Student: The target is a nucleotidyltransferase from Verrucomicrobiota: MKNKHTILQIIRGIEPEIRDFGVANLWMFGSAARDETIIHDVDFLVEFVDRPSFMAFMNLKFFLEEKIGMPVDLFTKQSCPDRFMRRIKSDLLHVA
The starting antibody Fv, numbered sequentially along each chain, is: VH: QVQLKESGPGLVQPSQTLSLTCTVSGFSLTTDAFNWVRQATGRGLEWMGGVLSASFILYNSALKSRLTITRDTSKSQVFLKMHSLQSEDTATYYCARFGRGKNKYKVKTDAWGQGTTVTVSS VL: DIQMTQSPASLSASLGETVTIECRASEDVGGDLAWYQQKPGKSPQLLIYNTDLLATGVPSRFSGSGSGTQYSLKINSLQSEDVASYFCQHLDLVSLTFGGGTKLELK

Computed backbone of the complex, before any changes:
């Protein structure tokens, strides 16, 4: 299992590749962003530059999982309801 | 090897609620996308909705007012419920999984169930 | 929403021929276009994604091309197992659209 610091270092090392998926912004949230002792998966919120394709979304998810070596729970900002966004707001950490 | 199997009622009455189950074996429900797709006889495919990550579920906007997709990871099952059935909902319903190929992070593989035919009687 | 129009709706060809199926989008889809094959009585399968990239296990006689609003699927040296319906698809997380399909049969 990786901790918050290690995950952030991995993301910084792959930022150019993340951009190649059409990503404008990426945030981490949930247990990983809070640096909890036990992290089973990593939660990300993504914002794409343009309309997000299904393939771009799934490829980004798989890419992050491969590089981090942990399951990724990926959400798009464009498709999340305001209620969900308000719930996670205090946890959001801008990582790319 | 990944296997998917749809199950459901076959014949339903108009205005009733459709309940379908996709039973999955050979992988974890938390890593791949699972989608419901339907096809009326002799017609094109219609994506209905899917579980795109562990907690992220997305619906076809035309169906979302009457459609619910859920899952139970302990039973390796994904569920579809659709209210207010009409004759236009007569179709074969598929569940489909989209996943990465070996040693790669890109979507290169898919797996589909056999489909289950649902007839909405007139 | 983005509309996908396929042509022809049906096509008959002989073994060994090269066939082309066309797909037109109502808007520029930036190469985010997939093709699916559905053999008679079977489930659909992903054939090509991102315009021209073959899915795992797809023979090299299949190829895709196109840009903007115009896309094509090409089958070189038609085999009997290629008898199927073929569907183009643009799938984004806002608008989800398949083309109407092309039924390919042997002469």
């Amino acid at each position: 299992m990786k901790n918050k610091h290690t995950i952030l270092q991995i993301i910084r090392g792959i930022e150019p590749e993340i951009r190649d998926f059409g990503v404008a912004n990426l945030w981490m949230f949930g247990s990983a962003a809070r640096d909890e002792t036990i992290i089973h998966d990593v939660d990300f919120l993504v914002e794409f530059v343009d309309r997000p394709s299904f393939m771009a979304f799934m490829n980004l998810k798989f890419f992050l999982e491969e590089k981090i070596g942990m399951p990724v729970d990926l959400f798009t900002k464009q498709s999340c309801p305001d209620r969900f966004m308000r719930r996670i707001k205090s946890d959001l950490l801008h990582v790319a | 090897q990944v296997q998917l199997k749809e199950s459901g009622p076959g014949l339903v009455q108009p205005s009733q609620t459709l309940s379908l189950t996709c039973t999955v074996s050979g992988f974890s429900l938390t890593t791949d996308a699972f989608n419901w797709v339907r096809q009326a006889t002799g017609r094109g495919l219609e994506w209905m909705g899917g579980v795109l990550s562990a907690s992220f579920i997305l619906y076809n906007s035309a169906l979302k007012s009457r459609l619910t997709i859920t899952r139970d990871t302990s039973k390796s099952q994904v569920f579809l419920k659709m209210h207010s059935l009409q004759s236009e909902d007569t179709a074969t319903y598929y569940c489909a999984r989209f996943g990465r190929g070996k040693n790669k992070y890109k979507v290169k593989t898919d797996a589909w169930g056999q489909g289950t035919t649902v007839t909405v009687s007139s | 929403d983005i509309q996908m129009t396929q042509s022809p709706a049906s096509l008959s060809a002989s073994l060994g021929e090269t066939v082309t199926i066309e797909c037109r989008a109502s808007e520029d889809v930036g190469g985010d276009l997939a093709w699916y094959q559905q053999k008679p009585g079977k489930s659909p399968q992903l054939l090509i994604y991102n315009t021209d990239l073959l899915a795992t296990g797809v023979p090299s006689r299949f190829s895709g091309s196109g840009s903007g609003t115009q896309y094509s699927l090409k089958i070189n040296s038609l085999q009997s197992e290629d008898v199927a319906s073929y569907f183009c698809q643009h799938l984004d997380l806002v608008s989800l659209t398949f083309g109407g399909g092309t039924k390919l049969e042997l002469k």

Tutor: Every structure and outcome here is a computational prediction, judged at the interface rather than measured.

Student: The first trial pairs VH Y105K with VL D92N. In CDR-H3, VH Tyr105 lies against target Phe21, Phe62, Phe63 and Glu66; in CDR-L3, VL Asp92 forms a salt bridge with target Arg51. What happens?

Tutor: The modelled interface improves, and both edits are kept. VH Lys105 only grazes target Glu66, while VL Asn92 rests on target Pro52. With aromatic packing and salt bridges to Arg51 lost, the contacts don't explain the gain.

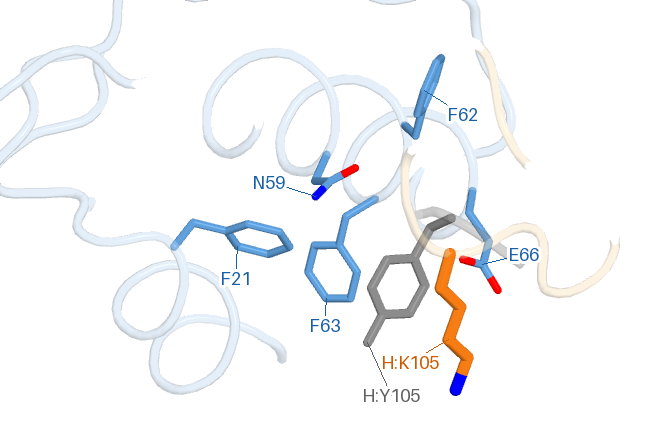
VH Y105K near target Phe62 and Glu66, with the old side chain gray, the new one orange and target residues blue. Throughout, dashed lines are the polar contacts of just the one model drawn; the text counts only contacts that most of the models share.

Student: Next come VL D32W and N50L. Asp32 hydrogen-bonds to target Ser53, and Asn50 touches target Met55.

Tutor: Computed binding drops sharply. VL Trp32 meets target Met55 without the hydrogen bond, and VL Leu50 hardly reaches it. Added bulk may suit this edge poorly.

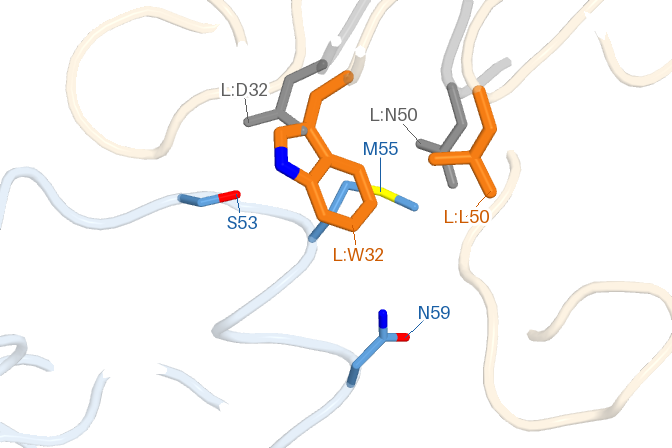
VL D32W and N50L near target Ser53 and Met55.

Student: What about VH S53K with VL N92V? In CDR-H2, Ser53 sits against target Lys61 and hydrogen-bonds to target Asp73 and the Leu74 backbone; VL Asn92 touches target Pro52.

Tutor: The pair badly underperforms in silico, yielding no reliable pose. A long cation may not fit the serine's niche beside target Lys61, though the valine could contribute.

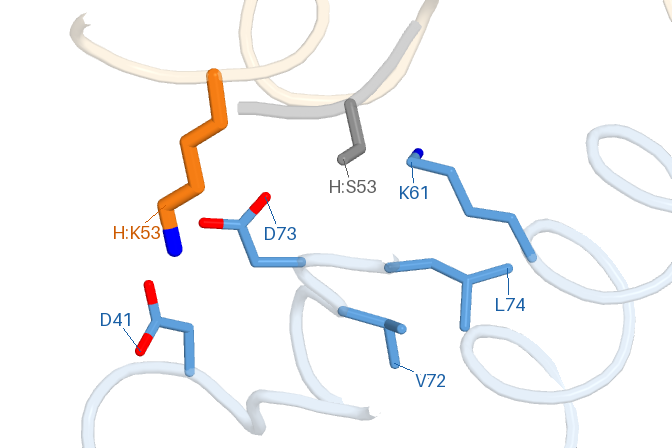
VH S53K placed on the earlier pose, near target Lys61, Asp73 and Leu74.

Student: And VH A54G with R100N? Ala54 bonds through its backbone to target Asp73, while Arg100 lies on target Phe62 and bonds to its backbone.

Tutor: That is predicted to bind far worse. VH Gly54 scarcely touches the aspartate, and VH Asn100 finds no stable partner. Both edits shorten side chains, probably sacrificing useful packing.

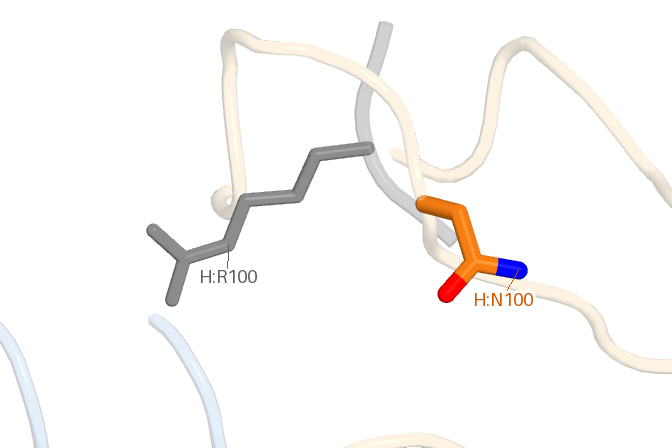
VH R100N, with no target residue near enough to draw.

Student: How do VL G30S and Y49F fare? Gly30 brushes target Arg51, and framework Tyr49 rests on target Met55.

Tutor: Computed binding holds level, so neither is adopted. VL Ser30 makes no lasting contact, and VL Phe49 still meets the methionine, suggesting the hydroxyl matters little.

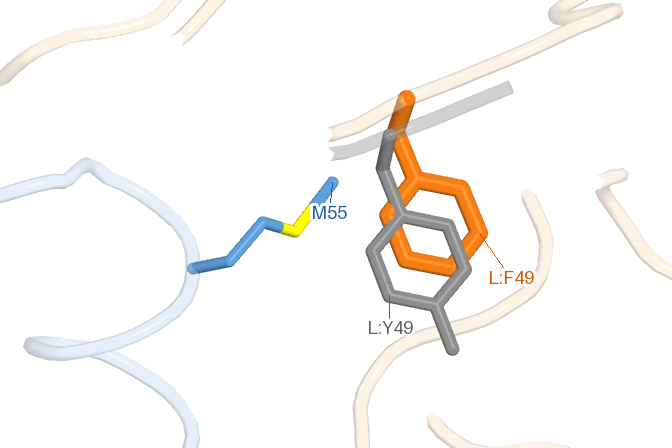
VL Y49F beside target Met55.

Student: Take VH S55V with VL L96Y. Ser55 hydrogen-bonds to target Asp73 through side chain and backbone and touches target Phe75; Leu96 contacts target Phe54.

Tutor: The modelled interface deteriorates severely, with no dependable pose. Valine cannot supply the side-chain hydrogen bond, and tyrosine might crowd target Phe54; either could be responsible.

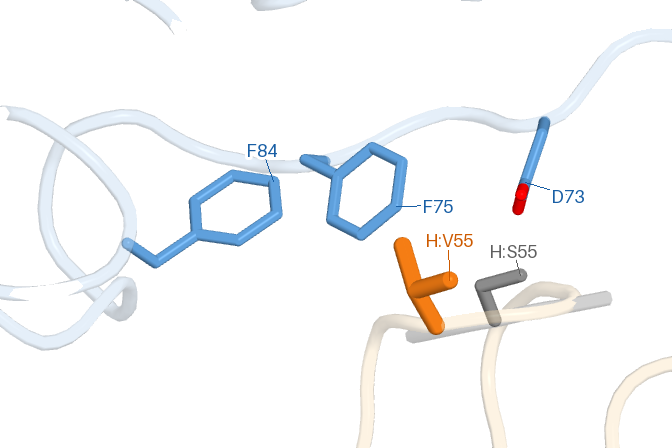
VH S55V placed on the earlier pose, near target Asp73 and Phe75.

Student: What of VH D32P and VL G30D? VH Asp32 only skims target Met58 and Phe62, as VL Gly30 does target Arg51.

Tutor: Computed binding falls steeply. Neither new residue holds a contact, the pose shifts, and VH Ser53 loses its bond to target Asp73. Perhaps the edits reshape their CDR1 loops, disturbing neighbors.

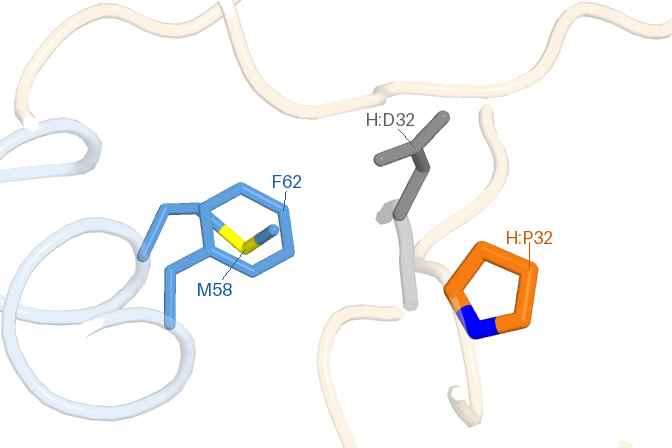
VH D32P near target Met58 and Phe62.

Student: Now VH T31S and A54P. Their backbones currently hydrogen-bond to target Lys61 and Asp73, respectively.

Tutor: This outperforms the best design so far in silico, and both edits carry forward. VH Ser31 keeps its bond. VH Pro54, lacking an amide hydrogen, simply leans on target Asp73, and VL Asn92 gains a bond to the target's Pro52 backbone. Proline may stiffen CDR-H2 usefully, but the credit cannot be divided.

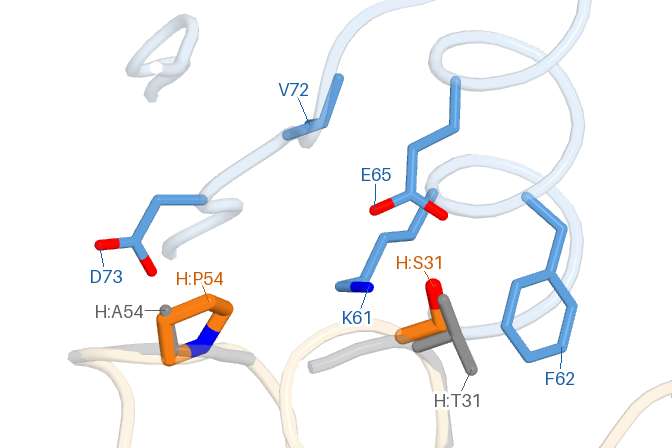
VH T31S and A54P near target Lys61 and Asp73.

Student: Suppose we make VH R100Y and VL D32E. Arg100 touches target Phe62 and forms a salt bridge with target Glu65; VL Asp32 touches target Ser53.

Tutor: The variant is predicted to bind worse. VH Tyr100 trades the salt bridge for packing on target Phe54, Met55 and Met58, and VL Glu32 bonds to target Ser53. VH Ala33, Lys106 and Val107 lose contacts, which may outweigh those gains.

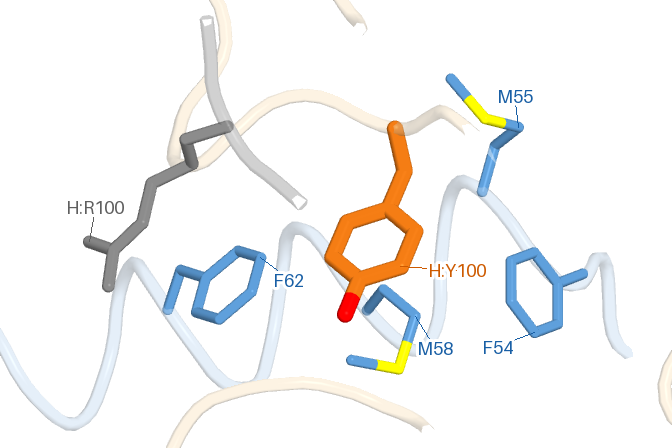
VH R100Y near target Phe54, Met55, Met58 and Phe62.

Student: And VL D32E with VH A33T instead? VL Asp32 still touches target Ser53, and VH Ala33 nestles against target Phe54 and Met58.

Tutor: Computed binding goes down heavily. VL Glu32 again bonds to the serine, but VH Thr33 retains only Met58, and VH Thr30 and Ser31 release target Lys61. The branched threonine may displace CDR-H1, although glutamate appears in both setbacks.

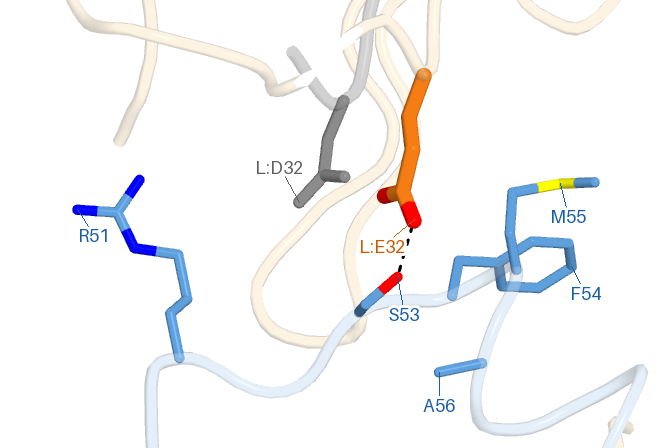
VL D32E near target Ser53 and Met55.

Student: Then there are VH K106L and VL N92G. Lys106 contacts target Asn59; Asn92 touches target Ser53 and bonds to the target's Pro52 backbone.

Tutor: The modelled interface is about as good, and the edits are dropped. Both replacements make only faint contact, so neither old side chain seems essential.

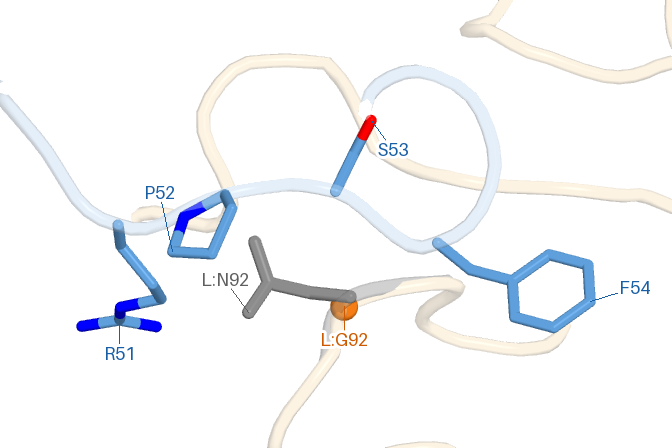
VL N92G near target Pro52, Ser53 and Phe54.

Student: What about VH R100Y with VL V94P? Arg100 still engages target Phe62 and Glu65, and Val94 lies against target Arg51.

Tutor: Computed binding goes up, making this the best design so far. VH Tyr100 covers target Phe54, Met58 and Phe62, a hydrophobic patch suited to a ring. VL Pro94 only brushes target Arg51 and Ser79, but VL Ile2 and Asn92 now engage that arginine. Proline may reshape CDR-L3 favorably; the tyrosine's mixed results suggest its partner edit matters.

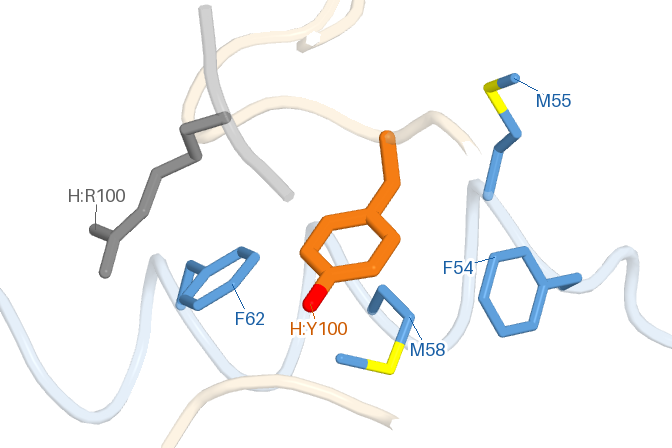
VH R100Y beside target Phe54, Met58 and Phe62.

Student: Consider VH S53G and VL L93R. Ser53 touches target Lys61 and Asp73 and bonds to the Leu74 backbone. Leu93 packs against target Pro52, Phe54 and Phe57, its backbone bonding to Arg51 and Pro52.

Tutor: The modelled interface deteriorates greatly, and the pose moves. VH Gly53 loses its hold, VL Arg93 just grazes target Phe54, and VH Ser55 lets go of target Asp73. Two anchors probably fail together, with charge ill suited to the leucine's oily site.

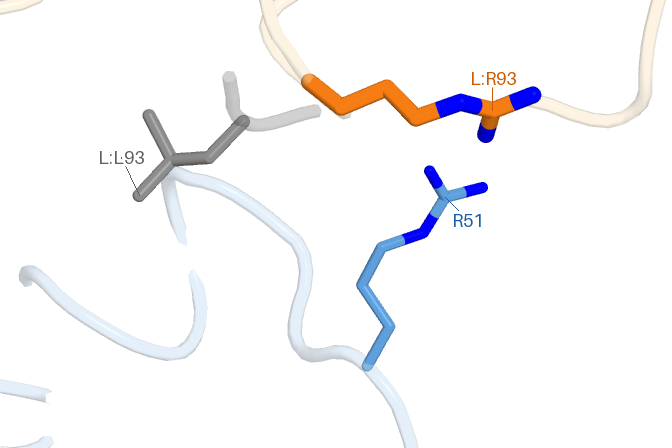
VL L93R near target Arg51.

Student: How about VH P54R with VL D32G? Pro54 leans on target Asp73, and VL Asp32 on target Ser53.

Tutor: Predicted binding is essentially unchanged, so neither stays. VH Arg54 forms salt bridges with target Asp41 and Asp73, while VL Gly32 loses contact. Gains and losses may cancel, or exposed salt bridges may add little.

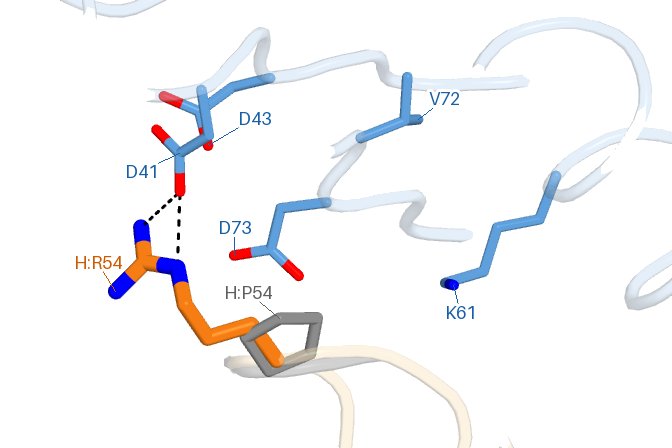
VH P54R near target Asp41 and Asp73.

Student: And VL N92V with L93T? Both backbones bond to target Arg51, and Leu93 also covers target Pro52, Phe54 and Phe57.

Tutor: These underperform in silico. VL Val92 still touches the arginine, but both bonds to it vanish. VL Thr93 bonds to the target's Pro52 backbone and packs only against Phe54, suggesting that extra polarity cannot replace leucine's reach.

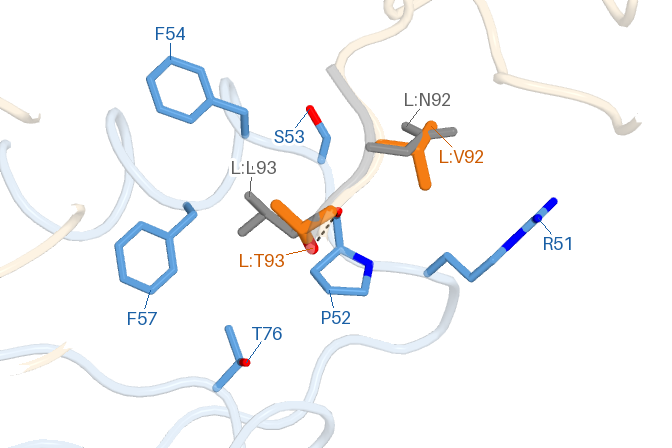
VL L93T and N92V near target Arg51, Pro52, Phe54 and Phe57.

Student: What do VH P54K and Y100R do? Pro54 touches target Asp73, and Tyr100 spans target Phe54, Met58 and Phe62.

Tutor: Computed binding barely moves, and both are set aside. VH Lys54 bridges to target Asp41 and restores the backbone bond to Asp73; VH Arg100 keeps only target Phe62. Polar gains may offset lost packing, or the tyrosine may offer little over arginine.

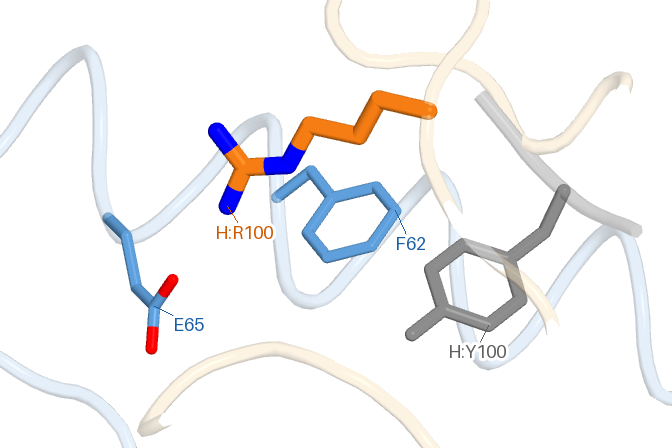
VH Y100R near target Phe62 and Glu65.

Student: And VH S55H with VL N92Y? Ser55 hydrogen-bonds to target Asp73 and touches Phe75; Asn92 contacts target Arg51.

Tutor: They perform about equally in silico and are not retained. VH His55 preserves the bonds to the aspartate, and VL Tyr92 adds a bond to the target's Arg51 backbone and packing on Pro52. Both sites apparently tolerate larger residues that preserve hydrogen bonding.

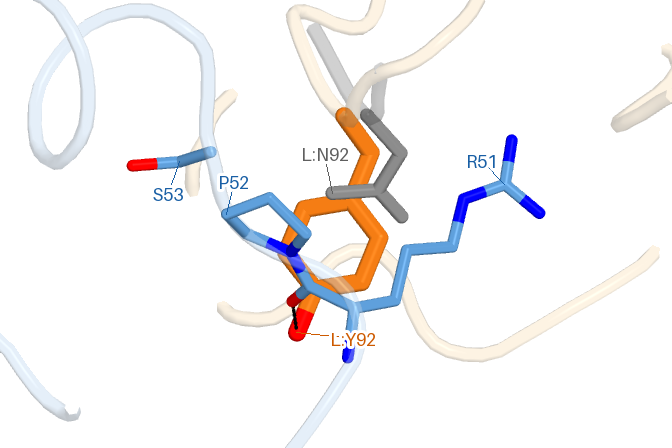
VL N92Y near target Arg51, Pro52 and Ser53.

Student: Which design is best overall?

Tutor: The one carrying VH T31S, A54P, R100Y and Y105K with VL D92N and V94P. It is predicted to bind far better than the start, with a confidently modelled interface. Its sequence is: VH: QVQLKESGPGLVQPSQTLSLTCTVSGFSLTSDAFNWVRQATGRGLEWMGGVLSPSFILYNSALKSRLTITRDTSKSQVFLKMHSLQSEDTATYYCARFGYGKNKKKVKTDAWGQGTTVTVSS VL: DIQMTQSPASLSASLGETVTIECRASEDVGGDLAWYQQKPGKSPQLLIYNTDLLATGVPSRFSGSGSGTQYSLKINSLQSEDVASYFCQHLNLPSLTFGGGTKLELK

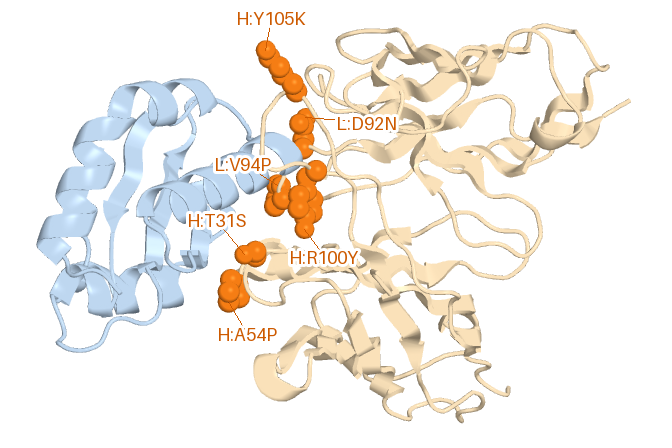
The whole final complex, with the target pale blue, the binder pale orange and changed side chains as orange spheres.

Student: So what does this target want from a binder?

Tutor: The predictions favor hydrophobic cover for the target's helical face at Phe54, Phe57, Met58 and Phe62. VH Ala33, Leu52, Phe56, Phe98 and Tyr100 supply it, along with VL Leu91, Leu93 and Leu96. Arginine can also serve at VH 100.

Around that core they favor hydrogen bonds: a small serine at VH 53 for the target's Leu74 backbone, a donor such as serine or histidine at VH 55 for target Asp73, CDR-H1 backbone for target Lys61, and CDR-L3 backbone for target Arg51, Pro52 and Phe54. Prolines at VH 54 and VL 94 accompany predicted gains, whereas extra salt bridges bring no clear benefit.

They disfavor replacing VH Ser53 or VL Leu93, enlarging VH Ala33 or VL Asp32, shortening VH 100 to asparagine, glycine at VH 54, and valine at VH 55 or VL 92. Since every trial pairs two edits, each of these single-position lessons remains an inference.